A helical minibinder against a staphylococcal TetR-like domain

The binder covered a stretch of helices and connecting loops on a TetR-like C-terminal domain-containing protein from Staphylococcus, a surface where aromatic and aliphatic side chains lie among charged ones. All structures and binding effects described here were predicted by computation, and none was measured.

Target sequence: DFAKIFSEKILKNIILNIQKDIDFYLVIFKLDRKSHLEDKISELMYANIAKNLGNKQNISGIPIDYFHSYVSGAAISFIKHWVQDNNRMEPDMVADYLFKIIFNGPLRLIANEPYQ

Starting binder, 66 residues: SNVDVEKLTEGELKAYLMRLAIEALRLEALVKQAAADGDDDLEAEVESQMNDVYQQIPKVFDTYFQ

Predicted structure:
């Protein structure tokens, strides 16, 4: 419950900040994988995960480095796709879809078994 | 570059970072064209220029987003 609200706010904030300056981010995201932007987004997400969990080294038995790598990679890839889409959907919708996938996991959505 | 990024305003930093990014993309396209043409000397020269631009980006980026 707390994690849901906190994660939704973080994702929405990132997306809104990118929307404010979309032409700038479009250029930056076109740079090779080594652009500093993806690292900054990943670091922001790590900081917010760590803040929410204190100094714990795992989440339900999953080492935090692996957990962070998965979640940030998925979010960055999703946001990058949105930025580069010729028909960009609205920021609120993008945030809602990304959260929906993260919250349910892709398999539950494919099976049409989302959590309520 | 001889630009002192610490003396730039937020707007100047953003413009400078944008210019560096656009130049890096332009040079990347030239590297690919030189490779396709088989022009090894040009490819090496443009790749060196591209790498120099990419090396400048992290400092400008960190200054802008700090």
């Amino acid at each position: 419950d707390f994690a849901k609200i906190f994660s939704e706010k973080i994702l929405k904030n990132i997306i809104l900040n990118i929307q404010k300056d979309i032409d700038f981010y479009l250029v930056i995201f076109k740079l090779d994988r080594k652009s500093h932007l993806e690292d900054k987004i990943s670091e922001l997400m790590y900081a917010n995960i760590a803040k929410n969990l204190g100094n714990k080294q795992n989440i339900s038995g999953i080492p935090i480095d692996y957990f962070h790598s998965y979640v940030s990679g998925a979010a960055i890839s999703f946001i990058k796709h949105w930025v580069q889409d010729n028909n960009r959907m609205e920021p609120d919708m993008v945030a809602d879809y990304l959260f929906k996938i993260i919250f349910n996991g892709p398999l539950r959505l494919i099976a049409n078994e989302p959590y309520q | 570059s001889n630009v002192d990024v610490e003396k730039l305003t937020e707007g100047e930093l953003k413009a400078y970072l944008m210019r560096l990014a656009i130049e890096a993309l332009r040079l990347e396209a030239l590297v690919k064209q030189a490779a396709a043409d088989g022009d090894d000397d040009l490819e090496a020269e443009v790749e060196s220029q591209m790498n120099d631009v990419y090396q400048q980006i992290p400092k400008v980026f960190d200054t802008y987003f700090q």

In the starting model, the binder's first helix lay across target F24, V27 and L31, while its second reached target F24, Y25, L31, H36, L37 and K40. Each variant was built on the current lead, meaning the best design up to that point, and compared with it. Mutations always refer to the binder.

The first variant combined M18→A and L25→D and was predicted to bind worse. Binder M18 had rested against target F24 and V27, and binder L25 against target K30 and L31. The variant could not be placed reliably, so its contacts are unknown, but shortening one hydrophobic side chain and making another charged plausibly weakened the first helix's hold.

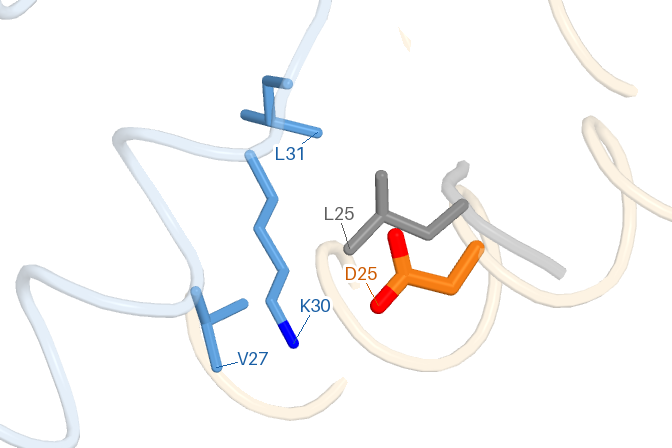
L25→D near target V27, K30 and L31, with the variant overlaid on the earlier pose; in the close-ups, old side chains are gray, new ones orange and target residues blue. Each close-up shows one of several predicted models, with close polar atoms joined by dashes; the description keeps to bonds found in a majority of the models.

With A21→R and F61→H, predicted binding was much weaker. Binder A21 had touched target L31, and binder F61 had lain against target H36, L37 and K40. No dependable pose emerged. Arginine needs far more room than alanine, and histidine is more polar than phenylalanine, so either could have been responsible.

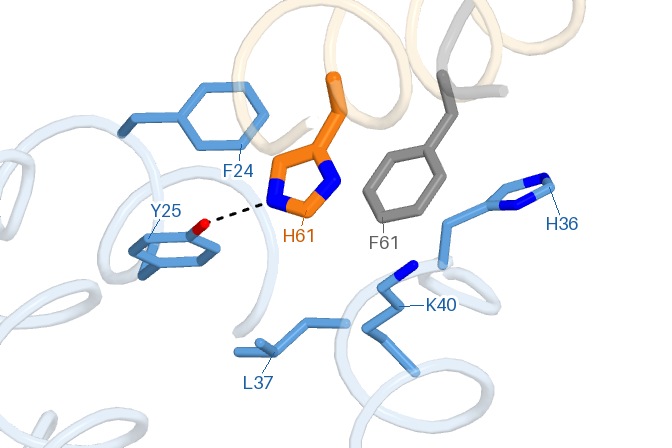
F61→H with target F24, Y25, H36, L37 and K40.

Y54→W together with F61→Y made the modelled interface deteriorate. Binder Y54 had contacted target L31, and binder F61 the patch around target L37. Both replacements kept an aromatic ring but added bulk, and tyrosine brought a hydroxyl that needs a partner or water. The pose was too uncertain to show which mattered.

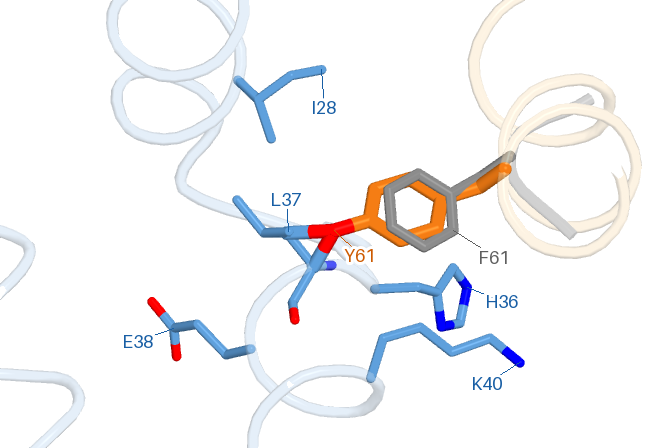
F61→Y with target I28, H36, L37, E38 and K40.

A variant pairing A21→R with F65→M was predicted to bind far worse. Methionine replaced the binder ring that had met target F24 and Y25, and again the placement was unreliable. Both variants containing arginine at binder position 21 fared very poorly, suggesting little room beside target L31, although that mutation was never tested alone.

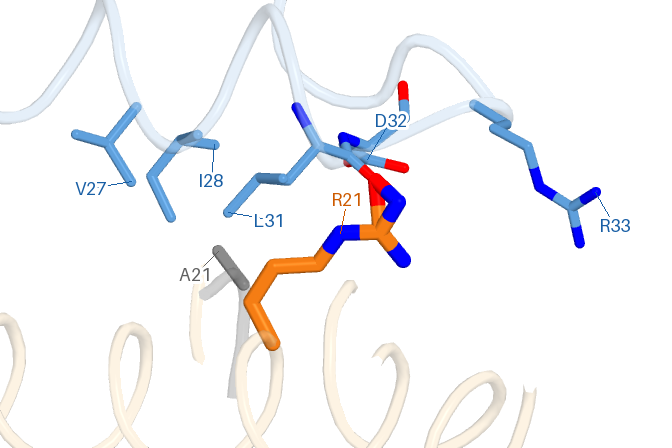
A21→R with target V27, I28, L31, D32 and R33.

L17→A, P58→S and Y64→D came next, and the modelled interface improved greatly. Binder A17 kept leucine's contact with target F24, and binder S58 kept proline's with target H36. Binder position 64 changed roles: tyrosine had leaned on target F24, whereas aspartate hydrogen-bonded to target Y25 and made a backbone hydrogen bond with target N17, despite lying near the like charge of target D21. The first helix also shifted its contacts, with binder A21 now meeting target F24 and V27.

Smaller side chains around target F24 may have let the helices settle closer, and removing proline, which lacks a backbone hydrogen-bond donor, may have steadied the second helix. The gain belongs to the mutations as a group, and this variant became the current lead.

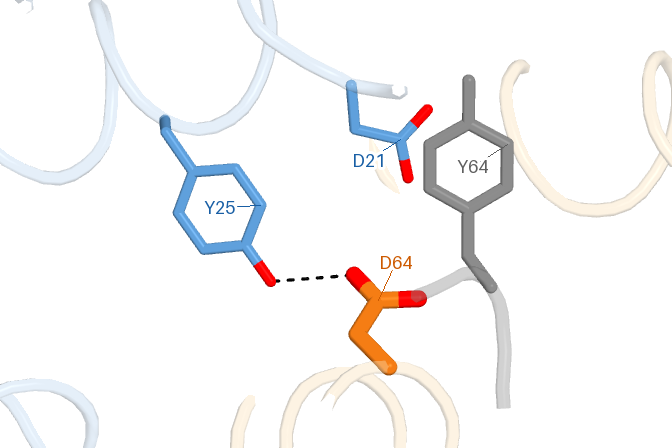
Y64→D with target D21 and Y25, the old binder overlaid on the new pose.

After A21→S and I22→A, predicted binding was stronger. Binder S21 sat against target F24 and V27 as alanine had, consistent with a site that suits a small residue. Binder I22 had only grazed target V27, and alanine made no lasting contact. Elsewhere, binder N51 gained a hydrogen bond to target R33, while binder K14 lost touch with target D21. The local contacts do not readily explain the gain. Both mutations were carried forward.

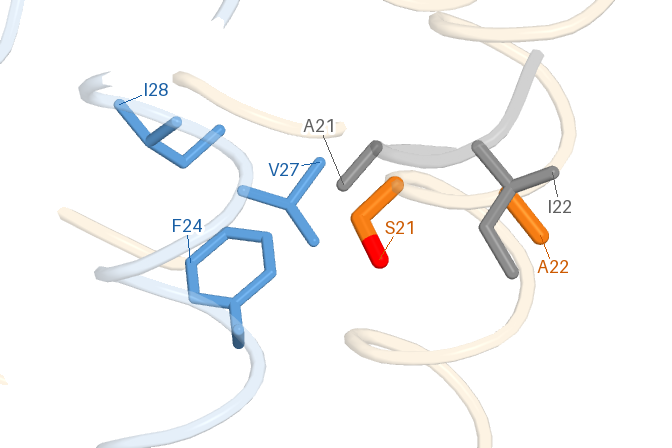
A21→S and I22→A with target F24, V27 and I28.

The combination of L25→I and D62→E was predicted to bind much worse. Binder L25 had spanned target V27 and L31, but isoleucine, which branches closer to the backbone, reached only V27. Binder E62 preserved aspartate's salt bridge to target K40, yet the longer side chain also approached target E43. Lost hydrophobic contact and charge repulsion may both have contributed.

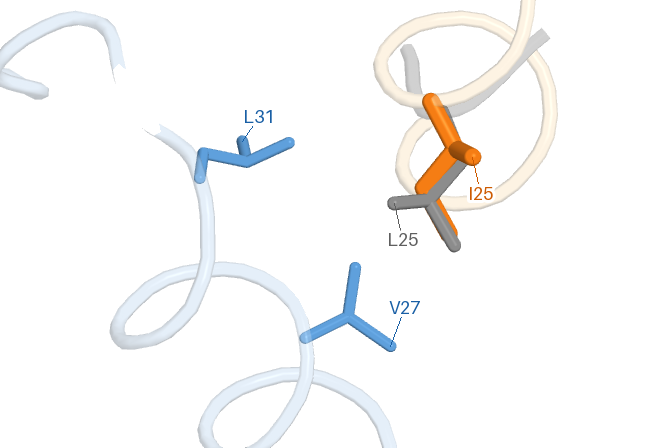
L25→I with target V27 and L31.

With K32→S, M50→Q and D62→E, the modelled interface deteriorated. Serine gave up the salt bridge from binder K32 to target D32. Binder M50 had lain along target R33, whereas glutamine merely brushed target K34. Binder E62 still paired with target K40, and binder E28 traded its contacts with target D32 for a salt bridge to target K34. That new pairing apparently did not make up for the losses along the loop.

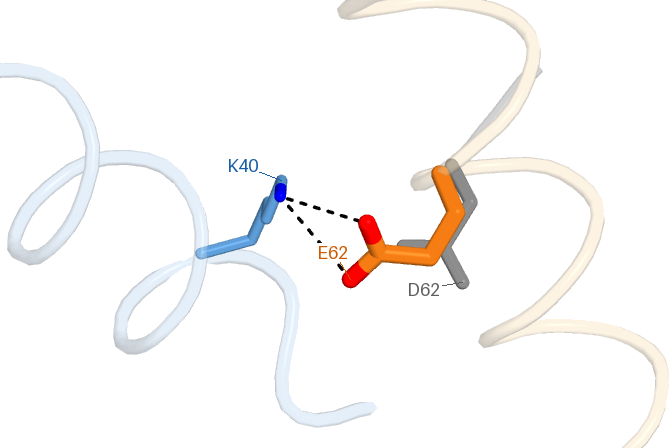
D62→E with target K40.

Q33→K and F61→I gave a variant predicted to bind better. Binder position 33 had no sustained contact with the target before or after. In the current lead, binder F61 had touched target F24, Y25, I28, S35, H36 and L37; isoleucine let go of I28 and S35, kept the rest and added target K40. Nearby, binder D62 gained a hydrogen bond to target H36, and the backbone hydrogen bond of binder D64 moved from target N17 to K20. A compact hydrophobic side chain may fit here more comfortably than a ring, though an indirect effect of the lysine cannot be excluded. This became the current lead.

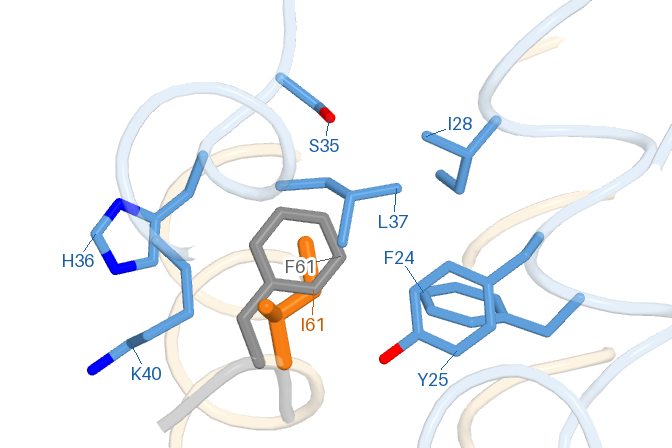
F61→I with target F24, Y25, I28, S35, H36, L37 and K40.

For L25→T, Y54→W and I61→E, predicted binding was far weaker. Threonine scarcely reached target V27 and L31, which leucine had covered. Binder Y54 had lain against target R33 and S35; tryptophan met target L31 and R33 and hydrogen-bonded to the backbone of target K34. Binder E61 lost target F24 and K40 but hydrogen-bonded to the backbone of target H36 and L37. Such bonds probably could not repay the cost of drawing a charge out of water into a largely hydrophobic site.

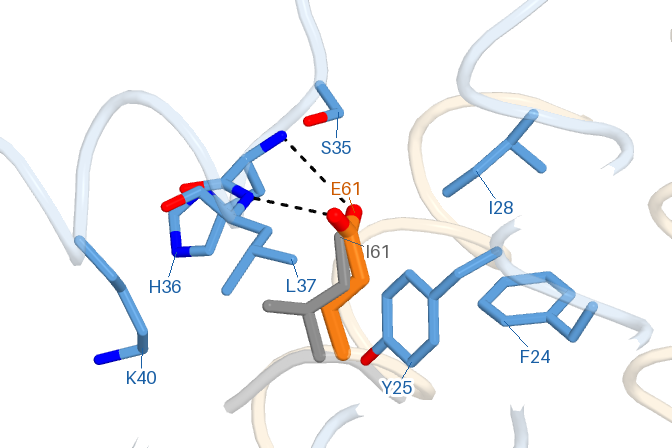
I61→E with target F24, Y25, I28, S35, H36, L37 and K40.

A variant with K32→N and S58→L was predicted to bind worse. Asparagine made only glancing contact with target D32, where lysine had formed a salt bridge. Binder L58 touched target H36 just as serine had, so its extra bulk found no new partner. Both replacements of binder K32 thus accompanied a decline, hinting that its charge pair was useful.

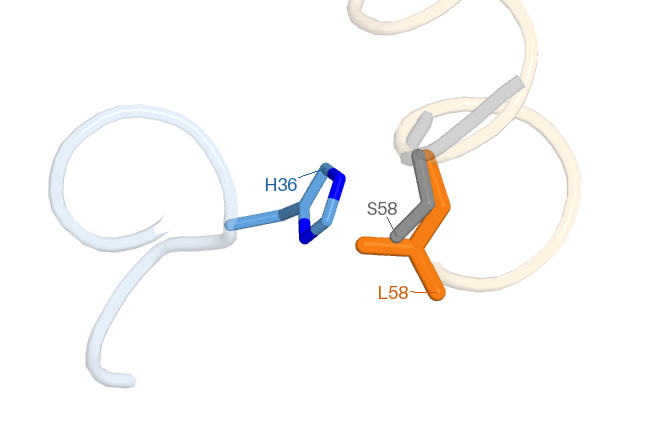
S58→L with target H36.

The modelled interface deteriorated with D64→N and F65→Y. Binder N64 kept the hydrogen bond to target Y25 and removed the like-charge pairing with target D21, but lost its contacts with D21 and target K20. Binder F65 had nestled among target I14, N17, I18, L37, K40 and L44. Tyrosine hydrogen-bonded to the backbone of target I14 but lost I18, suggesting that the hydroxyl disturbed the ring's fit.

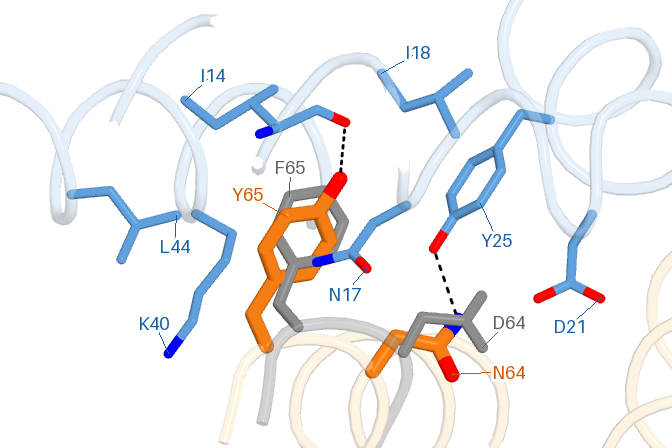
F65→Y and D64→N with target I14, N17, I18, D21, Y25, K40 and L44.

E47→D and M50→D left predicted binding weaker. Binder E47 had formed a salt bridge with target R33, which the shorter aspartate no longer made. Binder D50 took over that pairing, but methionine's contact along the arginine was gone. Target R33 seems better served by both a charge partner and a nonpolar neighbour.

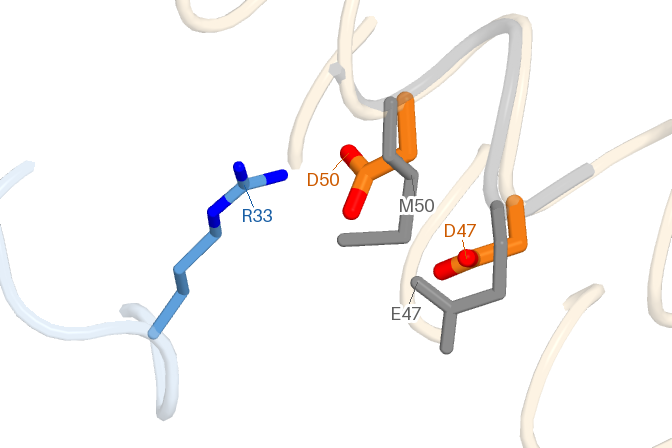
M50→D and E47→D with target R33.

The variant carrying Y54→W and I61→R was predicted to bind far worse. It had no trustworthy pose, so the fate of the contacts from binder Y54 to target R33 and S35 is unknown. Arginine at binder position 61 would put a long, positive side chain into a hydrophobic site bordered by target K40, a likely mismatch.

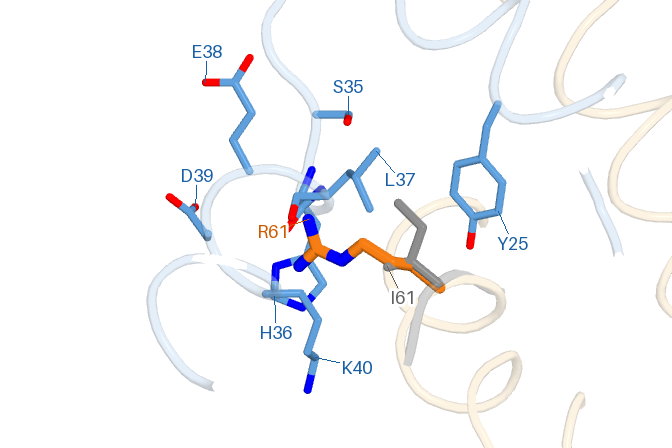
I61→R near target Y25, H36, L37 and K40, with the variant overlaid on the earlier pose.

With V60→M and F65→D, the modelled interface deteriorated sharply. Methionine touched target F24 as valine had. Binder D65 gained a hydrogen bond to target N17 and a salt bridge to target K40, but abandoned target I14, I18, L37 and L44. Leaving that hydrophobic pocket unfilled is the likelier cause, since polar pairings must compete with water and often yield little net benefit.

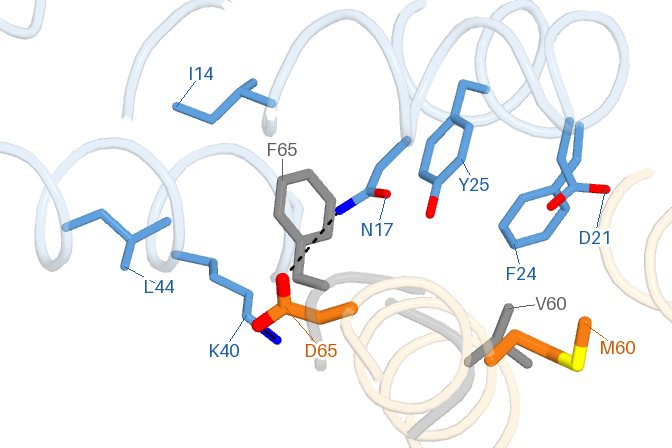
F65→D and V60→M with target I14, N17, D21, F24, Y25, K40 and L44.

Predicted binding was much weaker for I61→L with F65→Y. Leucine retained target Y25, L37 and K40 but lost F24 and H36. Binder Y65 hydrogen-bonded to target Y25 while losing target I18, L37 and K40. Binder I57 also parted from target F24, and binder D62 lost its hydrogen bond to target H36. Leucine and isoleucine have the same atoms, so shape may matter at position 61, although the tyrosine confounds the comparison.

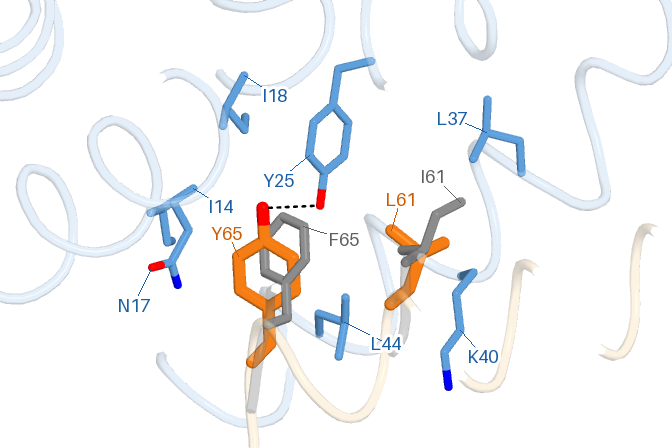
F65→Y and I61→L with target I14, N17, I18, Y25, L37, K40 and L44.

N51→D alongside F65→Y was predicted to bind worse. Aspartate turned the hydrogen bond from binder N51 to target R33 into a salt bridge. Binder Y65 again bonded to the backbone of target I14, and binder D64 lost its hold on target K20. Every tyrosine variant at position 65 lost contact with target I18, which points toward the hydroxyl as a liability.

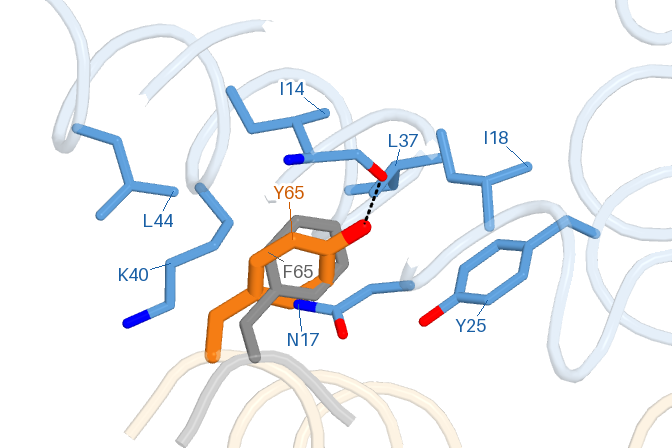
F65→Y with target I14, N17, I18, Y25, L37, K40 and L44.

L25→F with I61→R was predicted to bind much worse. The complex was too uncertain for contacts to be assigned. Phenylalanine may have crowded target V27 and L31, where leucine had fitted, and arginine again introduced a charge where isoleucine had met target F24, Y25 and L37.

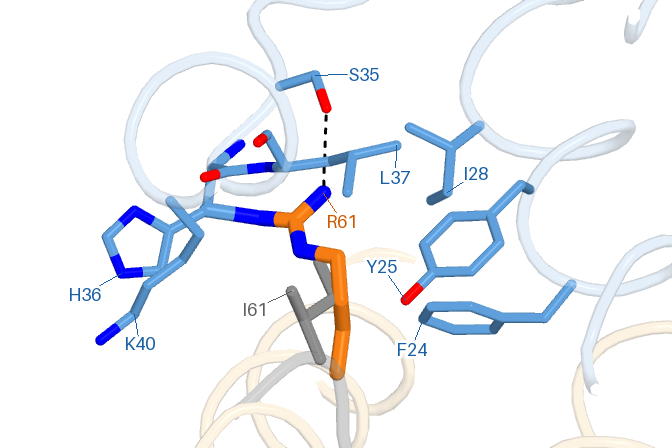
I61→R with target F24, Y25, I28, S35, H36, L37 and K40.

The best design overall was therefore the lead established by Q33→K and F61→I, which also carried L17→A, A21→S, I22→A, P58→S and Y64→D. It was predicted to bind far better than the starting binder, and its interface was modelled with confidence.

Final binder: SNVDVEKLTEGELKAYAMRLSAEALRLEALVKKAAADGDDDLEAEVESQMNDVYQQISKVIDTDFQ

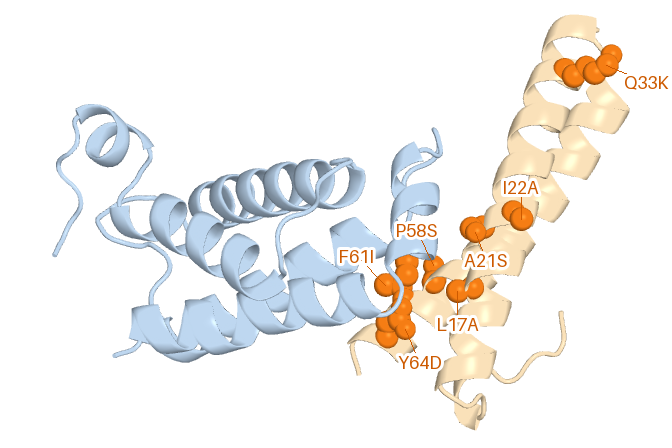
The whole final complex, with the target pale blue, the binder pale orange and side chains that differ from the start shown as orange spheres.

Because mutations always came in groups, preferences at single positions remain inferences. The predictions favor a hydrophobic centre: isoleucine at binder 61 against target F24, Y25, H36 and L37, phenylalanine at binder 65 among target I14, I18, L37 and L44, and leucine at binder 25 across target V27 and L31. They also favor small residues at binder 17 and 21, facing target F24, and serine at binder 58, beside target H36.

Around that centre, the predictions favor polar partners of suitable length: binder D64 for target Y25, binder D62 for target H36 and K40, binder K32 for target D32, and binder E47 and N51 for target R33, supported by binder M50 and Y54. They disfavor charges at binder 25, 61 and 65, arginine at 21, tryptophan at 54, glutamate at 62 and tyrosine at 65. On this surface, new hydrogen bonds and salt bridges were generally predicted to be a poor trade for well-fitted hydrophobic contacts.